A cysteine, set among methionines and leucines and ringed by charged side chains, marks the helical site studied here on a YlbF family regulator from Eubacteriales.

The target's sequence: MSFIDTCTEMLISAIKNGNSYRQYCAALEEIKKTPGLKEQVDELRRLNYQIQNQSTDINLDTALENLDEKMEKLCRIVEVNQFLDAEMALCRQLQEISAAVHQGIYLDIPDLS

The starting design, a 70-residue minibinder: MKISLIEFLEIKQIRAYNVLFFVRMAAKRAKRNGEELDEEDIELERRNERYGKALSKILKILEAIEEENQ

Computed backbone of the complex, before any changes:
Amino acid sequence: MSFIDTCTEMLISAIKNGNSYRQYCAALEEIKKTPGLKEQVDELRRLNYQIQNQSTDINLDTALENLDEKMEKLCRIVEVNQFLDAEMALCRQLQEISAAVHQGIYLDIPDLS
Amino acid sequence: MKISLIEFLEIKQIRAYNVLFFVRMAAKRAKRNGEELDEEDIELERRNERYGKALSKILKILEAIEEENQ
């Protein structure tokens, strides 16, 4: 295991011990307590992906109406909102870490515009 | 933890579409609460929608090339 690999594992451990990750895990466990609820959120993620990726066998108008109806129902559920908020906060933390790494390492790249 | 270029771009595409999903759920919640989606979230939606679509086009091209190289 290289020195960089060791530092990476330490960073991962720090993230897992952080507030954002703990809140994500708690919100995930809470949403799982309601049978079928996590699966409904997962279905919406897949539908959103298919619409954005324009998968070939989707009637777009029908798919958009179906997505809108299901999103409207799920956005009323507090456990769903808490889960998505926690996940987004964790994702923002991960994006900030990635940005810090890229900002901290100078690459001598010309202006390519 | 070595990943191919296609796998790397798929991860980025999935992350962009997840951000779109989060923003759309936030918009539904805001509408239900009589609130407006803030400008930061509107820009986040636009940026990730464009980025996700660009990645989808690149991935389709790369996957077609890989199929030719049986």

All structures and binding effects described here come from calculation, not experiment. The binder lays its first helix across the site, from the target's Tyr49, Gln52 and Asn53 to its Met71, Cys75 and Leu84, with the second helix alongside. Each round makes one or two replacements in the working design, the best variant so far, and is judged against it.

The first round tests Q13I. The binder's Gln13 rests against the target's Tyr49 and hydrogen-bonds to both that residue and Asn53. The replacement is computed to be neutral and is not kept. Isoleucine still touches Tyr49 but forms neither hydrogen bond, which suggests that these bonds add little or that small packing gains elsewhere offset them.

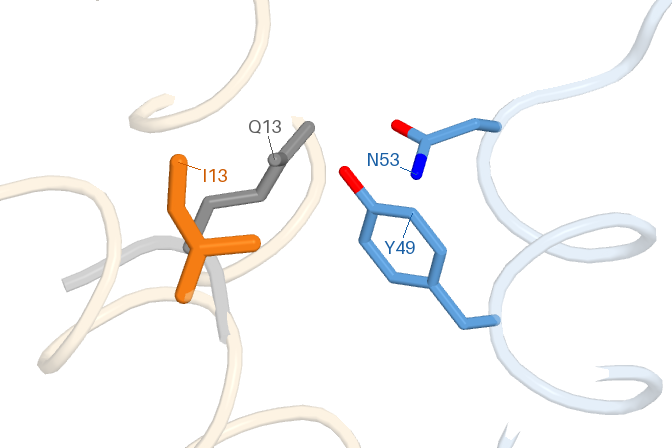
Q13I beside target Tyr49 and Asn53, with the old side chain gray, the new one orange and the target's residues blue. Only one of the repeated predictions is pictured each time, with dashes for its possible hydrogen bonds; a bond that most other predictions lack is treated as absent in the text.

E49H alters a glutamate on the binder's second helix that only grazes the target's Gln52. The calculation shows no preference, and Glu49 stays. Histidine makes the same glancing contact, so the position probably lies too far out for this change of charge and shape to register.

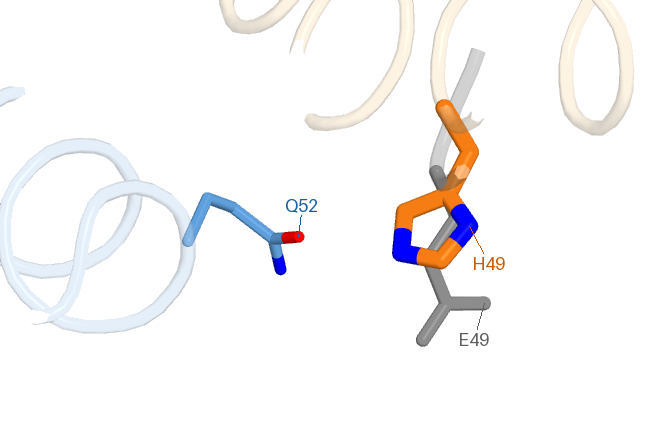
E49H near target Gln52.

In round three, M25F replaces a binder methionine lying against the target's Met71, Leu74, Cys75 and Leu84. It is strongly favored by the calculation and enters the working design. Phenylalanine keeps those partners and also reaches the target's Val80 and Asn81, while the binder's Arg29 gains a hydrogen bond to Asn81. A broad, rigid ring appears to fill this largely nonpolar patch better than a slender, flexible chain.

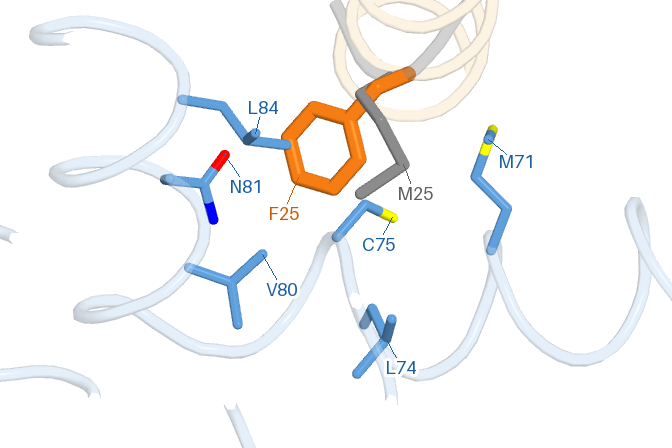
M25F among target Met71, Leu74, Cys75, Val80, Asn81 and Leu84.

V19I and R29A come together. The binder's Val19 touches the target's Met88, and Arg29 pairs its hydrogen bond to target Asn81 with a salt bridge to Asp85. The combination is computed to be very unfavorable and is dropped. Ile19 meets the target's Gln95 instead, and Ala29 scarcely reaches the surface. Losing the arginine's polar links is a plausible cause, although the two replacements cannot be separated.

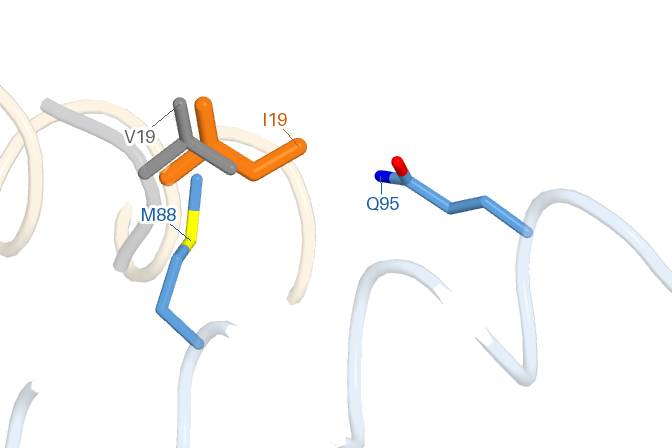
V19I with target Met88 and Gln95.

Round five combines V19M, at the binder valine beside target Met88, with F25L, at the ring seated in the target's Cys75 patch. The calculation strongly disfavors the pair, and the working design stands. Met19 spreads across the target's Met88, Cys91 and Arg92, but Leu25 loses hold of its Leu74, Val80 and Asn81. An underfilled patch would agree with round three, though the methionine may carry a cost of its own.

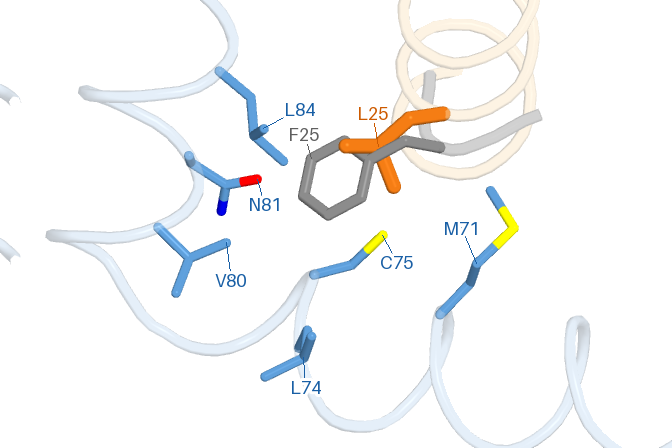
F25L among target Met71, Leu74, Cys75, Val80, Asn81 and Leu84.

Next are L20Q and F21D. The binder's Leu20 leans on the target's Gln52, while Phe21 nestles among target Val41, Leu44, Arg45, Asn48, Met71 and Leu84. This variant is heavily disfavored by the calculation and set aside. Gln20 hardly meets Gln52, and Asp21 gives up the ring's packing while bringing a negative charge near the target's Asp68. Lost nonpolar contact and repulsion probably both contribute, with the share of Gln20 unknown.

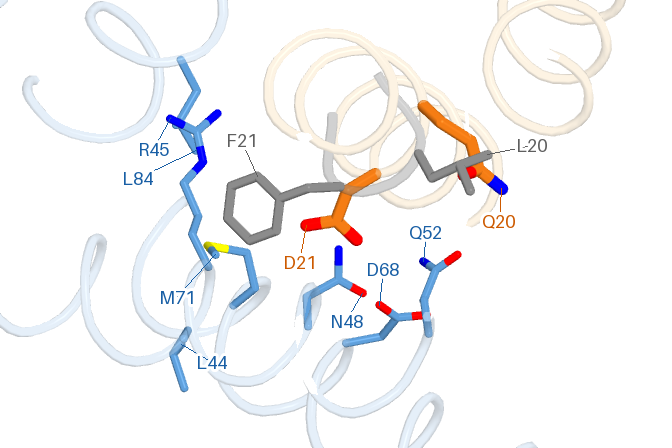
F21D and L20Q with target Leu44, Arg45, Asn48, Gln52, Asp68, Met71 and Leu84.

F22L changes a binder phenylalanine that lies on the target's Leu84 and Met88. Computed to be favorable, it joins the working design. Leucine retains both contacts and adds the target's Glu87, and elsewhere the binder's Arg24 forms a salt bridge with target Asp68. The smaller side chain may let the helix settle more comfortably, so an aromatic ring is not the best fit for every nonpolar surface.

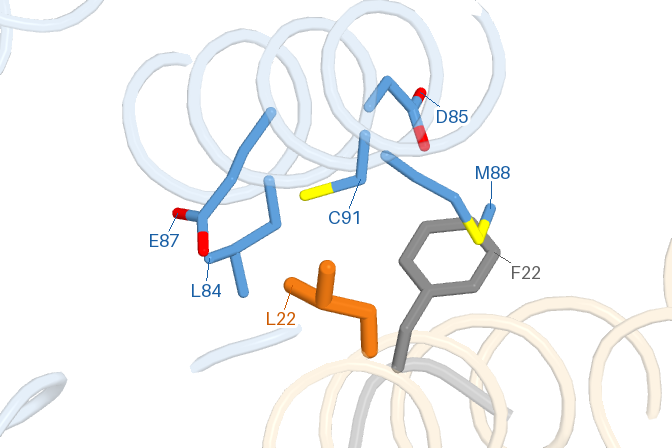
F22L beside target Leu84, Asp85, Glu87, Met88 and Cys91.

Round eight tries Y17W, where the binder's tyrosine lies against the target's Tyr49, Gln52 and Asn53 and its backbone hydrogen-bonds to target Asn48. The computed effect is negligible, so Tyr17 remains. Tryptophan preserves most of this arrangement and hydrogen-bonds to Asn53, but the binder's Gln13 loses its hold on Tyr49. The gains and losses seem to cancel.

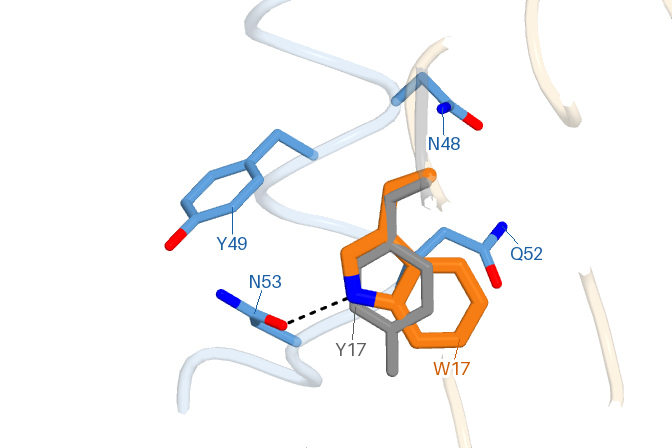
Y17W against target Asn48, Tyr49, Gln52 and Asn53.

F25H is paired with R32K. The binder's Phe25 now covers the target's Met71, Leu74, Cys75, Val80 and Leu84, and Arg32 touches the like-charged target Arg76. The result is computed to be unfavorable, and neither replacement is kept. His25 hydrogen-bonds to the target's Asn81 but leaves Leu74, Val80 and Leu84, while Lys32 only brushes target Glu72. The smaller, more polar ring is the likelier cause, since it covers less of the hydrophobic patch.

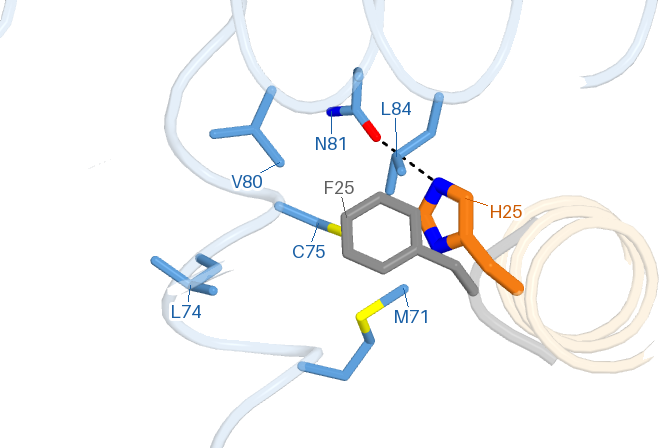
F25H among target Met71, Leu74, Cys75, Val80, Asn81 and Leu84.

F21E, made alone, replaces the binder ring surrounded by the target's Val41, Leu44, Arg45, Asn48, Met71 and Leu84. It is strongly disfavored by the calculation, and Phe21 stays. Glutamate forms a salt bridge with Arg45 and a hydrogen bond with Asn48, yet abandons the nonpolar partners. A carboxylate is costly to take out of water, and its new polar bonds apparently cannot repay both that cost and the lost packing.

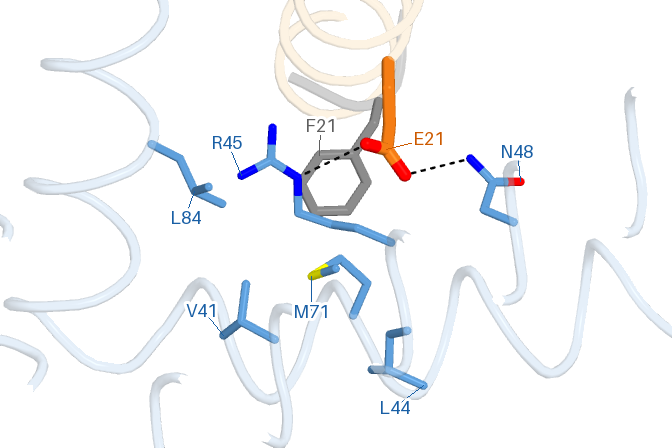
F21E among target Val41, Leu44, Arg45, Asn48, Met71 and Leu84.

Round eleven brings K28R and S56T. The binder's Lys28 lies along the target's Met71 and forms a salt bridge with its Asp68, whereas Ser56 only skims target Asn53. The pair is computed to be neutral and is not adopted. Arginine adds a salt bridge to the target's Glu72, and threonine remains marginal. Water competes well for exposed charges, which may be why the extra ion pair brings no evident benefit.

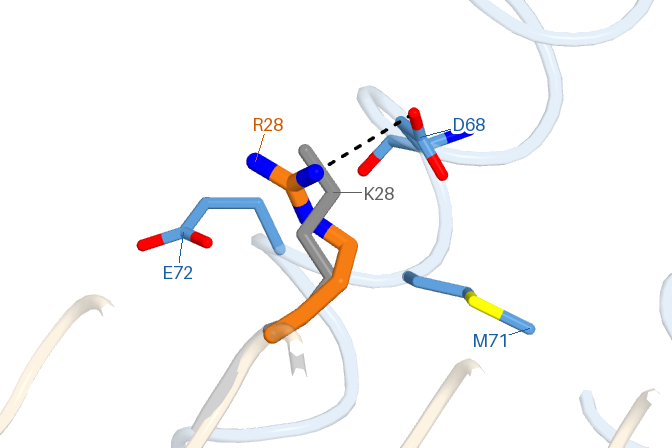
K28R with target Asp68, Met71 and Glu72.

K28Q removes the charge from the same binder lysine, the partner of target Asp68 and Met71. The calculation is indifferent, and Lys28 is retained. Glutamine touches both residues as well as the target's Glu72, and it hydrogen-bonds to the backbone of Asp68. A long, uncharged polar side chain seems able to stand in for the salt bridge.

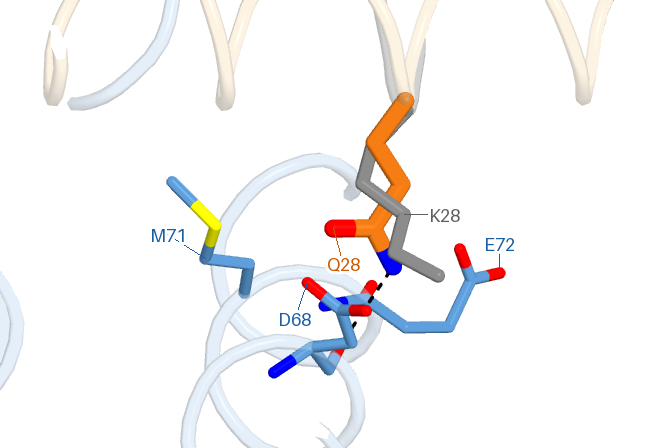
K28Q with target Asp68, Met71 and Glu72.

L20V and L44F alter one leucine on each of the binder's interface helices: Leu20 touches the target's Gln52, and Leu44 its Met88. Together they are favored by the calculation, and both pass into the working design. Val20 still meets Gln52, while Phe44 extends from Met88 to the target's Arg92 and Gln95. Wider coverage by the second helix is a reasonable explanation, but neither replacement is tested alone, so the credit belongs to the pair.

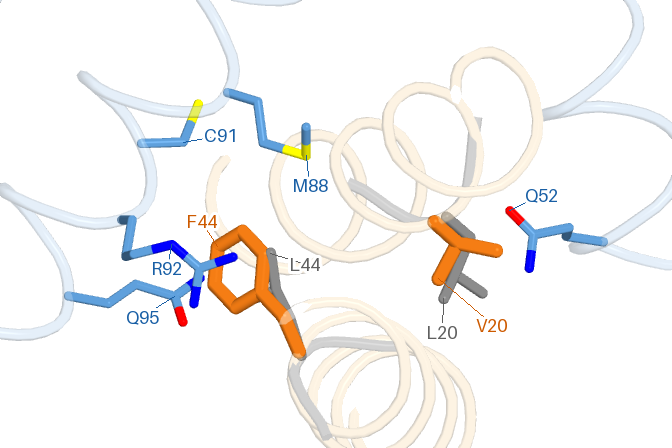
L44F and L20V with target Gln52, Met88, Cys91, Arg92 and Gln95.

In round fourteen, R32I replaces the binder arginine that sits against the target's Arg76. Little changes in the calculation, and the working design keeps Arg32. Isoleucine contacts the target's Glu72 and Arg76 without placing like charges together. Any repulsion between the arginines is presumably weak at this edge of the interface.

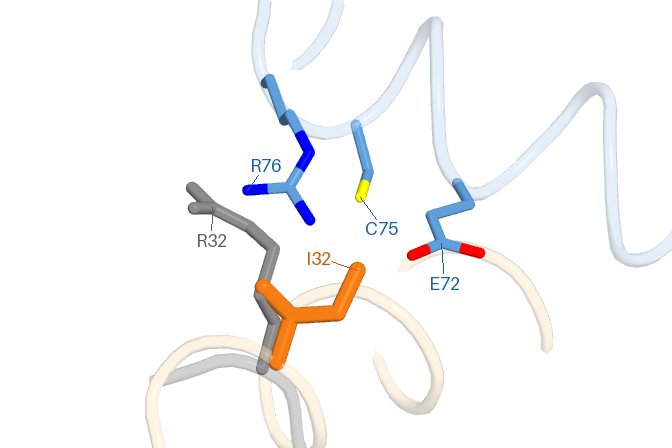
R32I near target Glu72, Cys75 and Arg76.

F21S and F44Y follow. The binder's Phe21 contacts the target's Leu44, Arg45, Asn48 and Leu84, and the binder's Phe44 covers target Met88, Arg92 and Gln95. The variant is computed to be highly unfavorable and is discarded. Ser21 keeps only Arg45, and Tyr44 loses Met88. Serine carries no charge, so loss of the ring itself may be what the variants at position 21 have in common, although the tyrosine could add to the penalty here.

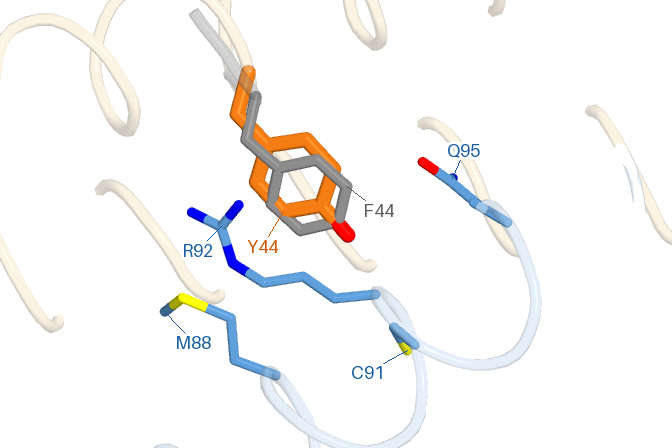
F44Y beside target Met88, Cys91, Arg92 and Gln95.

V23Y enlarges a binder valine that only just reaches the target's Met88. The replacement is disfavored by the calculation and is not carried forward. Tyrosine makes no more of Met88 than valine does, and no contact is lost elsewhere, so the contacts leave this result unexplained.

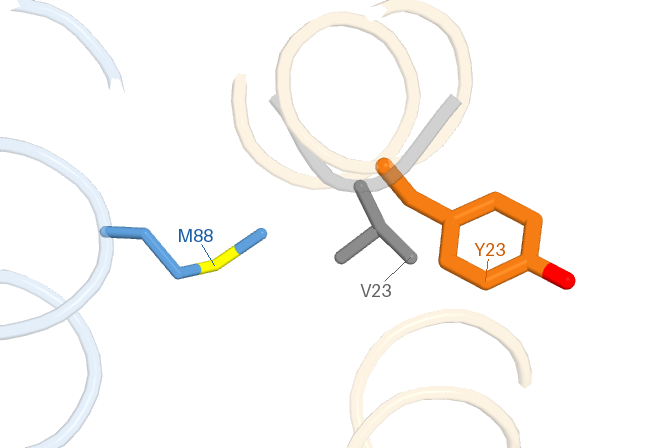
V23Y near target Met88.

Round seventeen joins N18W with E49S. The binder's Asn18 hydrogen-bonds to the target's Arg45 and Glu87, while Glu49 lies at the fringe of target Gln52. The calculation disfavors this pair by a wide margin, leaving the working design unchanged. Trp18 presses against Arg45 and Glu87 but hydrogen-bonds only to the latter, and Ser49 has no lasting contact. Since binder position 49 tolerates histidine, suspicion falls on the bulky ring between two charged residues, though its effect is not isolated.

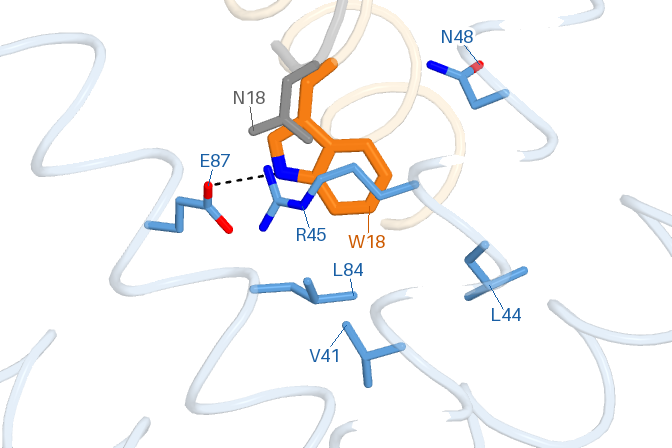
N18W among target Val41, Leu44, Arg45, Asn48, Leu84 and Glu87.

K28Q returns in a new setting, where the binder's lysine forms salt bridges with the target's Asp68 and Glu72 and also touches its Met71 and Cys75. The replacement is again computed to be neutral, and lysine stays. Gln28 keeps only Met71, while the binder's Phe21 and Arg24 regain contact with that methionine. Either the salt bridges are worth little or the neighboring packing compensates.

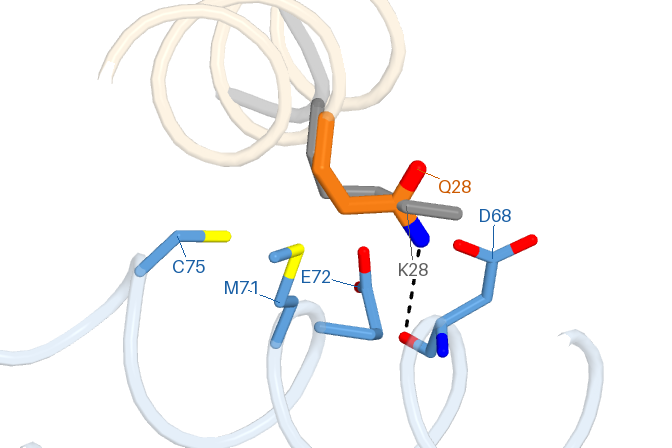
K28Q with target Asp68, Met71, Glu72 and Cys75.

R32G strips away the binder side chain that rests on the target's Arg76. It is neither favored nor disfavored by the calculation and is not kept. Glycine makes no stable contact with the target, which, together with the isoleucine result, suggests that this position contributes little.

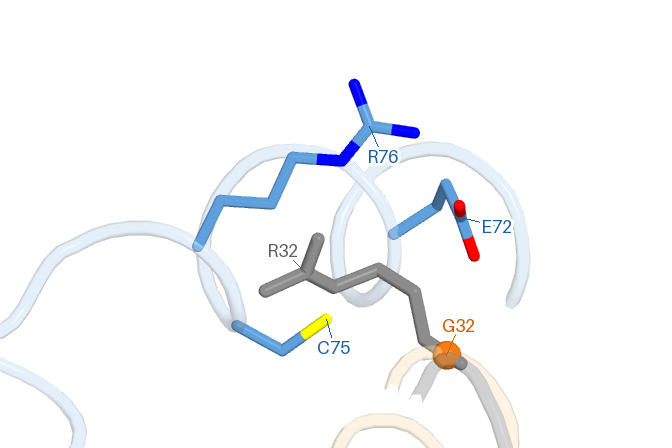
R32G near target Glu72, Cys75 and Arg76.

The best design overall is the working design from round thirteen. It carries L20V, F22L, M25F and L44F, and it is strongly favored by the calculation over the start, with a confidently predicted interface.

Its sequence: MKISLIEFLEIKQIRAYNVVFLVRFAAKRAKRNGEELDEEDIEFERRNERYGKALSKILKILEAIEEENQ

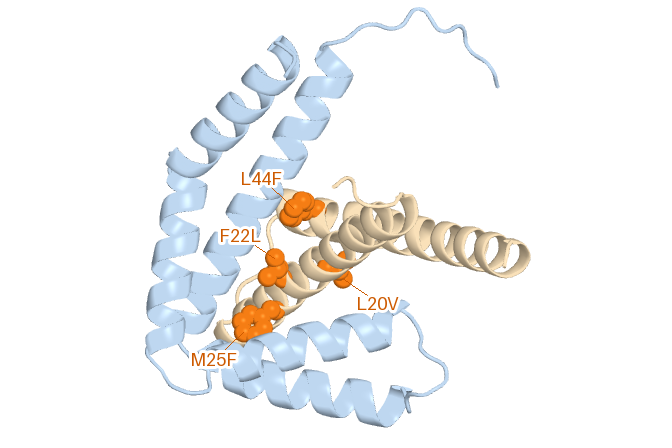
The final complex, with the target pale blue, the binder pale orange and the side chains that differ from the start as orange spheres.

Against this target, the predictions favor a binder anchored by two phenylalanines one helical turn apart. Phe21 sits by the target's Leu44, Arg45, Asn48 and Leu84, and Phe25 covers its Met71, Leu74, Cys75, Val80 and Leu84. Leucine is preferred to phenylalanine at binder position 22, and Phe44, lying over target Met88, Arg92 and Gln95, is favored in company with Val20. On the less certain evidence of paired replacements, the predictions also support keeping the binder's small Val19, its Asn18 between target Arg45 and Glu87, and its Arg29 beside target Asn81 and Asp85.

The calculations advise against acidic or small polar residues at binder position 21, smaller or more polar ones at 25, tyrosine at 23 and probably tryptophan at 18. Binder positions 13, 17, 28, 32, 49 and 56 tolerate the alternatives tried in the neutral rounds. Predicted binding depends much more on a close nonpolar fit at the center of the site than on extra salt bridges around its rim.